# Substitutions in a minibinder against a hemerythrin-like domain-containing protein

The target was a hemerythrin-like domain-containing protein.

Target sequence: MTTAKQKDACDLLDADHKAVKKMFGEFEELTEARGNTREKKRALAEKICRELTVHTRIEEEIFYPGIRNAIRDELMMSEAEVEHESAKQLIAQIQAMEPGDAHYDAKVMVLGEYVDHHVKEERNEMFPKARATKVDLVKMRDALQARKEELMAEYEEKAAA

Starting binder sequence: DFLRFIFDILILFLLRRIRRGKFDPREGEALALAREFKDGSDSGRSESEQFEIIADLLRFLRRIDSGNRRFFKALFALVRAQQRENRKAQ

Modelled complex:
Amino acid sequence: MTTAKQKDACDLLDADHKAVKKMFGEFEELTEARGNTREKKRALAEKICRELTVHTRIEEEIFYPGIRNAIRDELMMSEAEVEHESAKQLIAQIQAMEPGDAHYDAKVMVLGEYVDHHVKEERNEMFPKARATKVDLVKMRDALQARKEELMAEYEEKAAA
Amino acid sequence: DFLRFIFDILILFLLRRIRRGKFDPREGEALALAREFKDGSDSGRSESEQFEIIADLLRFLRRIDSGNRRFFKALFALVRAQQRENRKAQ
């Protein structure tokens, strides 16, 4: 095939993963920095948690249901969903804490490493299987993008209130 | 609770290894630790002993699952931090 490749759902999701991974790297730098970093840590952790919440929602609402029957690997899908639940629990714990709390940095770092693991499982196992199906992943990308924009706007509206 | 949350995460990693045929012959050691944790949870084993079982399971997984070494290191640090906080509350 000599035509240029179009971005698909997996490309969109992988871009989200890379953006979040960068933010976790920035958080790690804050834990090593000198001086008062409390407000920077709070702002960055809130952004990370928001991005992850939106990301998991579009996967659960659109991506996972859209590929589940075509992939025919129920155990893989179930494992991904369990990992989402664990990540949600960590996010909730972090959101209930303050940056000065004894375990705050450690919990954010654990979340980051867990997300990195989950992302690798998707990139190396799930995405190739999804791309091997007949599911229209290019069309799905558009749905994911639209929903992501919707959810982000909702969070921005709540934060301004 | 905290230890059960950590345990459920670690079991997922162990079961995934078995499913993919990556099981090291020493995986029986990890299964024995997992059984010990579950039995202790049912029998009222001390919190300190349960923390040590989880720590041992993490050390084992860190050794055999090198692709996730950073995760297990971070999780081990969190487990030890929680254990220290719990002892201060007593």

All structures and effects on binding described here came from computational prediction, not from laboratory measurement.

## Helix 1 and the target's glutamates

Candidate 1 carried L12->N/R16->K/A74->V. In the starting binder, L12 lay against target E79 and E83, while R16 formed salt bridges with both, hydrogen-bonded to target H117 and touched E121. Binder A74, on helix 4, rested on target V110.

Predicted affinity rose, and this candidate became the baseline. N12 only grazed target E79, V82 and E83; K16 kept the E83 bridge and H117 hydrogen bond; and V74 reached target E113 as well as V110. Binder R20 and R70 gained bridges to target E79 and E28, respectively. Removing a leucine from acidic surroundings and enlarging a hydrophobic contact may both have helped, but their effects could not be separated.

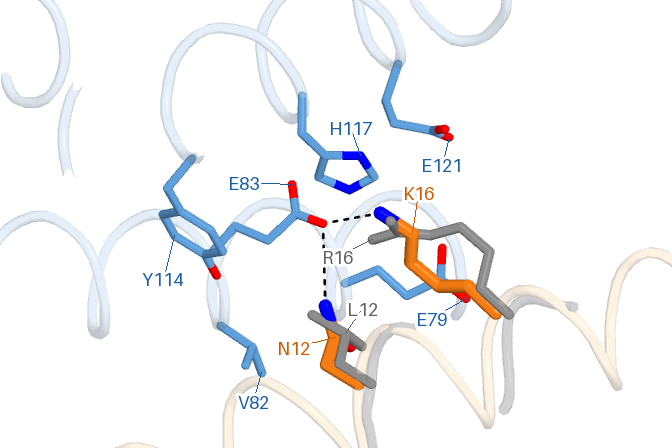
Binder R16->K and L12->N beside target E79, V82, E83, Y114, H117 and E121, with old side chains gray, new ones orange and target residues blue. Throughout, dashed lines are the polar contacts of just the one model drawn; the text goes by what most predictions agree on, which may be fewer bonds.

Candidate 2 introduced R20->K alone, replacing an arginine that bridged target E79 and E121. It outperformed the baseline in silico and was carried forward. K20 paired with target E121 and E125, while binder R19 gained contact with target M76 and a bridge to E125, and binder N12 settled against target V82. Lysine retained the charge in a smaller group, perhaps letting its neighbours fit better.

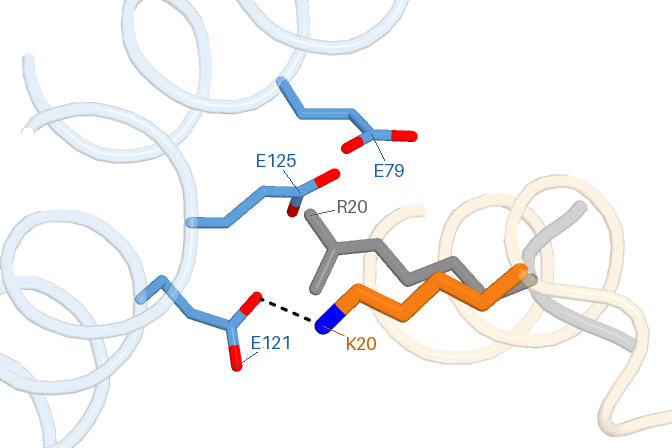
Binder R20->K with target E79, E121 and E125.

Candidate 3 made the substitution R19->V. Binder R19 formed salt bridges with target D73, E79 and E125 and lay along L75 and M76, although it also approached the like-charged K129. Predicted affinity fell sharply, and no reliable complex was modelled. Valine has neither arginine's charge nor its reach, both of which probably mattered where acidic and hydrophobic residues adjoined.

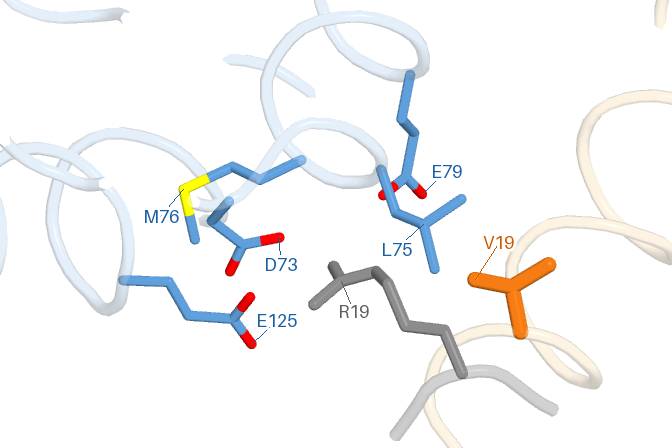
Binder R19->V with target D73, L75, M76, E79 and E125.

## The central contacts and their margins

Candidate 4 combined I9->V/F13->R/L75->A. Binder I9 contacted target S86 and Y114, F13 lay against target Y114 and H117, and binder L75 met target V110. This was a much poorer predicted binder, with no dependable placement on the target. Shortening two hydrophobic side chains and replacing a ring with a charge plausibly weakened the central packing, though no single substitution could be blamed.

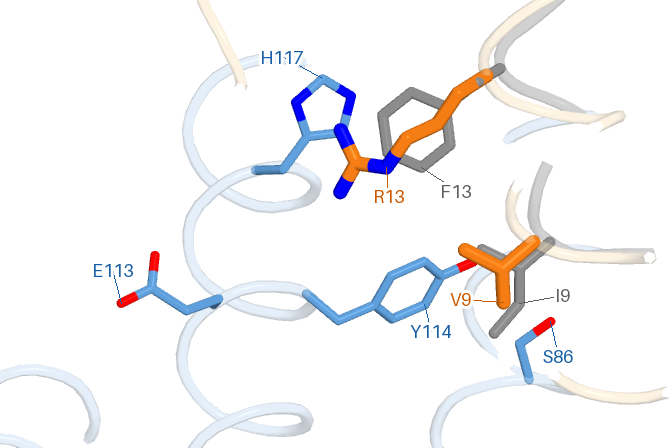
Binder F13->R and I9->V with target S86, E113, Y114 and H117.

In candidate 5, the substitutions were N68->L/A81->Q/E85->Q. Binder loop residue N68 hydrogen-bonded to target H117; on helix 4, A81 grazed target H103 and E85 hydrogen-bonded to it. The set was predicted to be severely damaging, and the binding arrangement became uncertain. Leucine could not reproduce the N68 side chain's hydrogen bonding, which offered one explanation, but either glutamine might also have contributed.

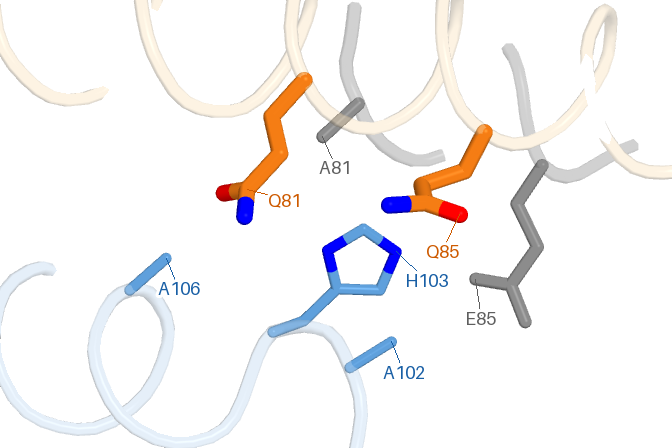
Binder E85->Q and A81->Q with target A102, H103 and A106.

Candidate 6 tested D8->Q, at a helix 1 position without consistent target contact. The substitution was predicted to be tolerated but brought no clear gain, so the baseline kept D8. Q8 likewise made no lasting contact, suggesting that this charge mattered little to the interface.

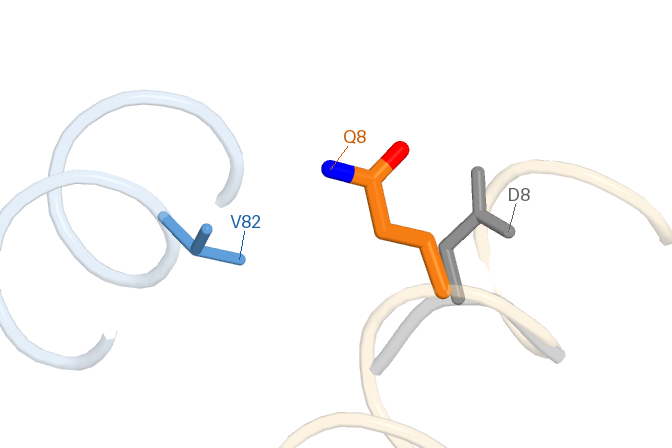
Binder D8->Q with target V82.

Candidate 7 carried F13->N/R19->N/N68->Y. Binder F13 and N68 both met target H117, F13 also touched Y114, and R19 engaged the acidic patch around target E79. The candidate underperformed badly in silico, yielding no credible bound structure. Losing R19 again might have sufficed, although the missing ring at position 13 and added bulk at 68 were also possible causes.

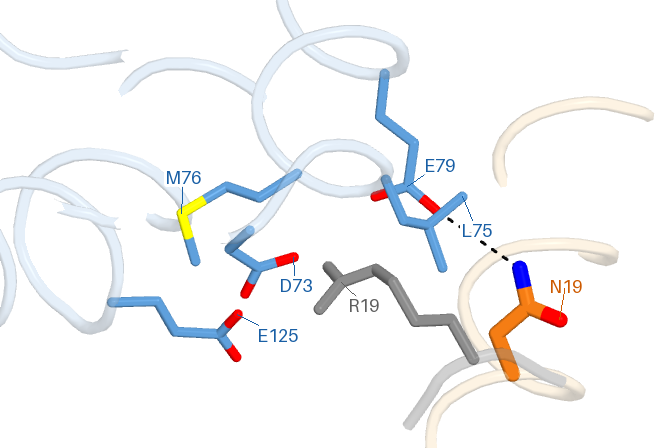
Binder R19->N with target D73, L75, M76, E79 and E125.

Candidate 8 introduced F13->Y/L78->V/E85->Q. Binder F13 sat against target Y114 and H117, L78 spanned target H103, K107 and V110, and E85 hydrogen-bonded to H103. Predicted affinity dropped steeply, and the binder could not be placed reliably. Although each exchange was chemically modest, an added hydroxyl, a shorter side chain and a lost charge may together have disturbed a close fit.

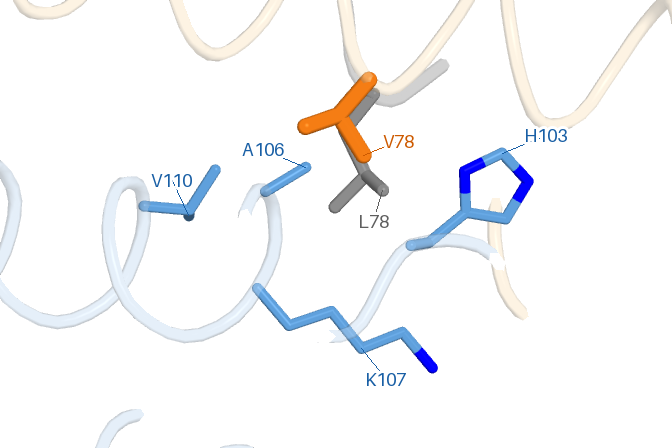
Binder L78->V with target H103, A106, K107 and V110.

## Charged and nonpolar contacts along helices 1 and 4

Candidate 9 comprised L15->W/K16->H/L75->D. Binder L15 only brushed target E79, whereas K16 bridged target E83 and E121 and hydrogen-bonded to H117. Binder L75 rested on target V110. The combination was predicted to be highly damaging and gave no trustworthy complex. Histidine, shorter and mostly neutral, was unlikely to sustain lysine's bridges, and aspartate put a charge against a nonpolar surface. The part played by tryptophan remained unknown.

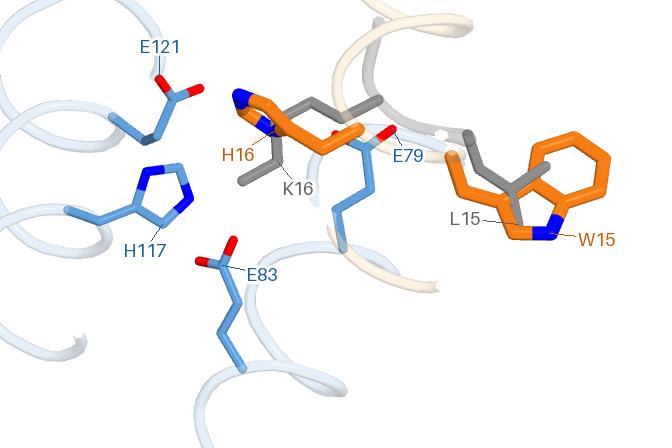
Binder K16->H and L15->W, with the variant laid onto the earlier design's pose, beside target E79, E83, H117 and E121.

Candidate 10 carried F5->K/L15->F/K20->R. Binder F5 covered target S86, Q89 and L90, L15 lay at the edge of target E79, and K20 bridged target E121 and E125.

It was a far poorer predicted binder. K5 only skimmed target Q89 and Q93, and F15 found no stable partner. R20 returned to target E79 and E121, while binder R19 lost its M76 contact and E125 bridge, reversing gains seen in candidate 2. That reversal and the loss of packing at position 5 probably both contributed.

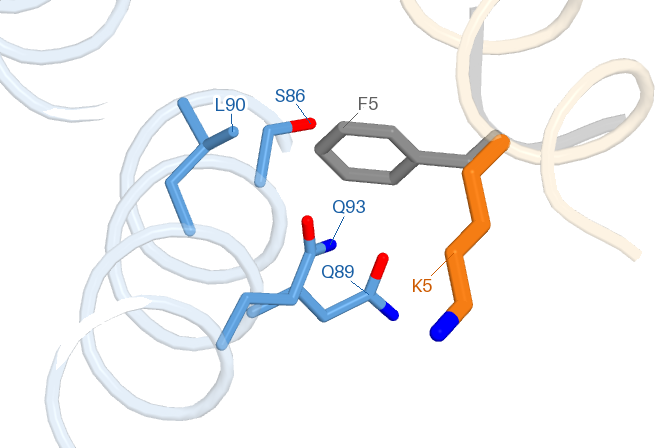
Binder F5->K with target S86, Q89, L90 and Q93.

Candidate 11 combined F13->Y/K20->H/R70->Q. Besides F13 on target Y114 and H117, it altered two salt-bridging binder residues: K20, paired with target E121 and E125, and R70, paired with target E28 and E113. It underperformed heavily in silico, without a well-defined binding mode. Losing positive charge opposite these glutamates was a likely cause, although Y13, shared with candidate 8, could not be excluded.

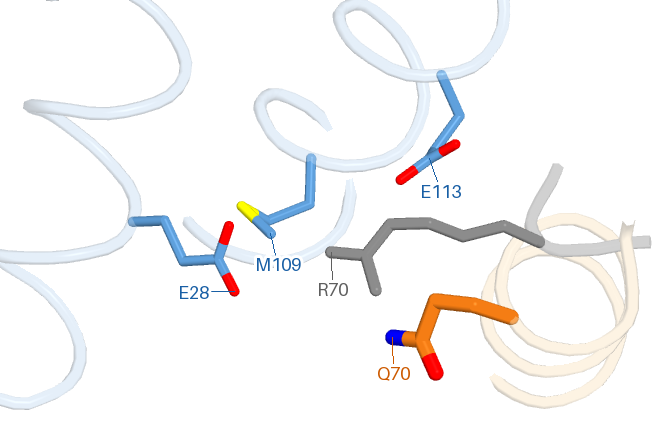
Binder R70->Q with target E28, M109 and E113.

Candidate 12 made the substitutions F5->M/L15->I/R19->M. Binder F5 lay on the target patch around L90, L15 marginally contacted target E79, and R19 bridged target D73, E79 and E125. Predicted affinity fell greatly, and no convincing complex emerged. Methionine offered length without charge, so the result fitted a need for R19's salt bridges, though the accompanying substitutions prevented a firm conclusion.

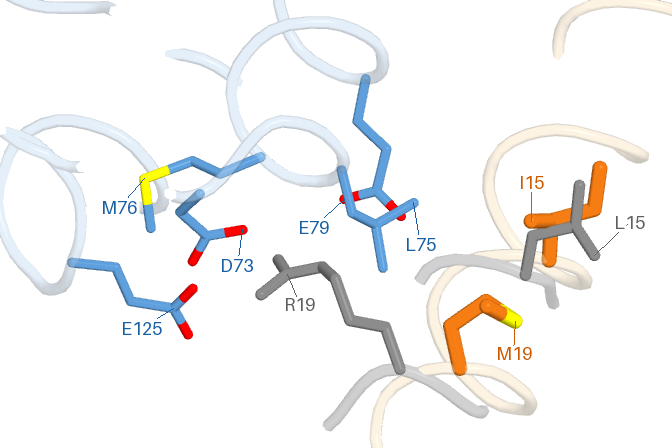
Binder R19->M and L15->I with target D73, L75, M76, E79 and E125.

## The L90 and H103 end of the interface and the binder loops

Candidate 13 introduced F5->L/D24->S/A81->L. Binder F5 contacted target S86, Q89 and L90, loop residue D24 had no regular partner, and A81 scarcely reached target H103.

The set was predicted to be advantageous and became the new baseline. L5 preserved the phenylalanine's contacts, S24 stayed off the interface, and L81 packed against target H103, although binder K20 lost its bridge to target E125. Better coverage of H103 was a plausible source of the gain, but L81 was not tested alone.

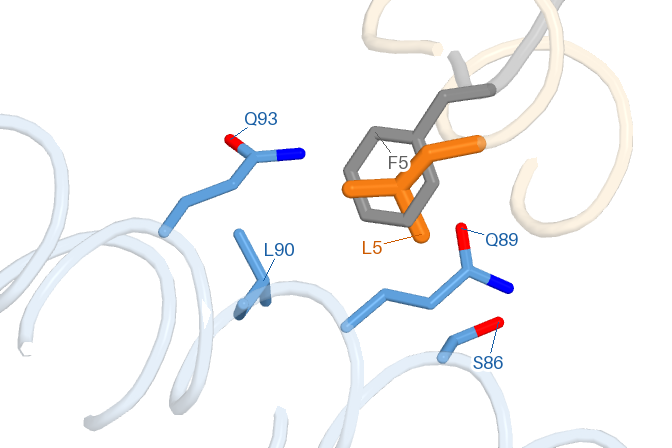
Binder F5->L with target S86, Q89, L90 and Q93.

Candidate 14 carried I9->L/L15->K/N68->S. Binder I9 rested on target S86 and Y114, L15 grazed target E79, and N68 hydrogen-bonded to target H117.

It proved a much poorer predicted binder. L9 exchanged target S86 for L90, K15 still only grazed E79, and S68 lost the H117 hydrogen bond. Binder L5 lost target S86 and Q89, and F13 lost target Y114. Binder K20 regained target E125 and V74 reached target M109, but these additions did not compensate. Leucine's different branching may have shifted helix 1, while serine was probably too short to hold H117.

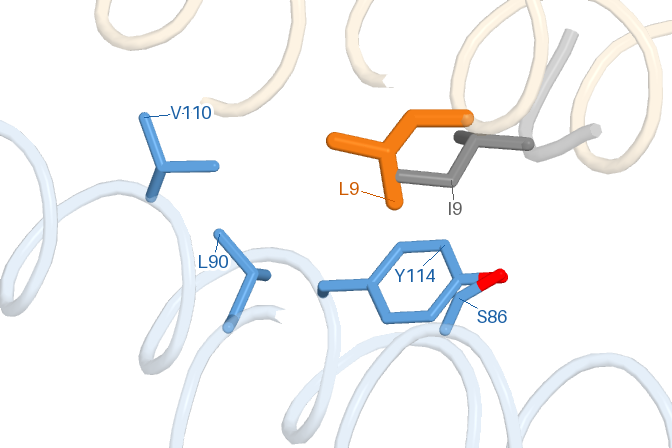
Binder I9->L with target S86, L90, V110 and Y114.

Candidate 15 tested N86->F, at a helix 4 position with no persistent target contact. Predicted affinity was essentially unchanged, and the baseline kept N86. F86 also failed to engage the target, so its ring apparently added no useful packing.

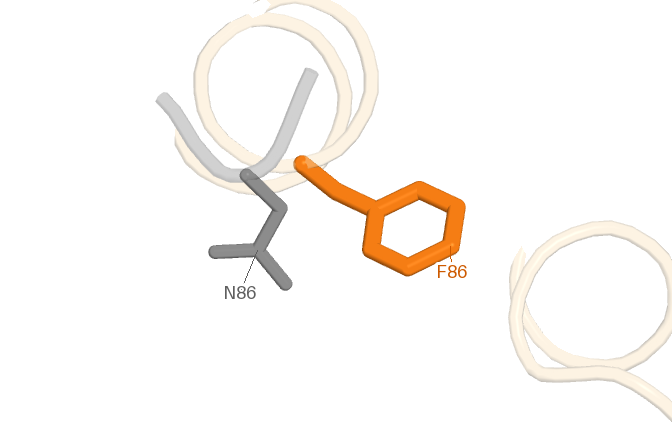
Binder N86->F, with no target residue close enough to be drawn.

## What the target favored

The best design was candidate 13, a far better predicted binder than the start, with a confidently modelled interface. It contained F5->L/L12->N/R16->K/R20->K/D24->S/A74->V/A81->L.

Final binder sequence: DFLRLIFDILINFLLKRIRKGKFSPREGEALALAREFKDGSDSGRSESEQFEIIADLLRFLRRIDSGNRRFFKVLFALVRLQQRENRKAQ

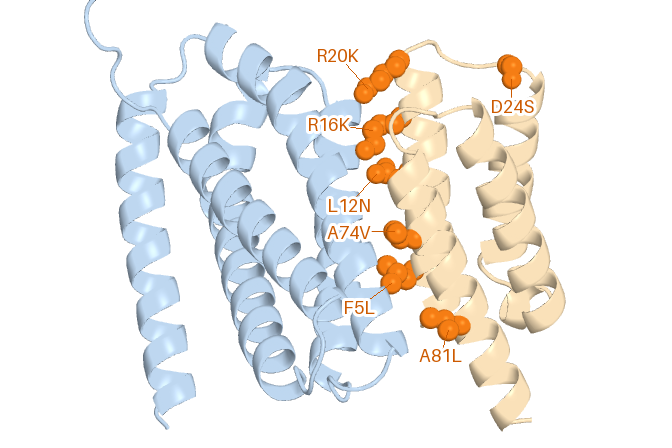
The whole final complex, with the target pale blue, the binder pale orange and side chains that differ from the start as orange spheres.

The predictions favored positive binder side chains opposite the target's glutamates: K16 at E83, R19 at E79 and E125, K20 at E121, and R70 at E28 and E113. Single substitutions gave the clearest evidence, supporting arginine over valine at 19 and lysine over arginine at 20.

They also favored closely fitted hydrophobic residues, although this evidence came from combined substitutions. Binder L5 and I9 covered the target's S86 region, F13 and F71 met target Y114, V74, L75 and L78 surrounded target V110, and L81 lay on target H103. Polar binder residues completed the interface, with hydrogen bonds from N12 to the target's E79 backbone, N68 to H117, and Q82 and E85 to H103.

The changes to avoid, by these predictions, were combinations that removed the positive charges, shortened or polarized the hydrophobic contacts, or replaced N68. The substitutions tried at binder positions 8 and 86, outside the steady contacts, offered no predicted benefit.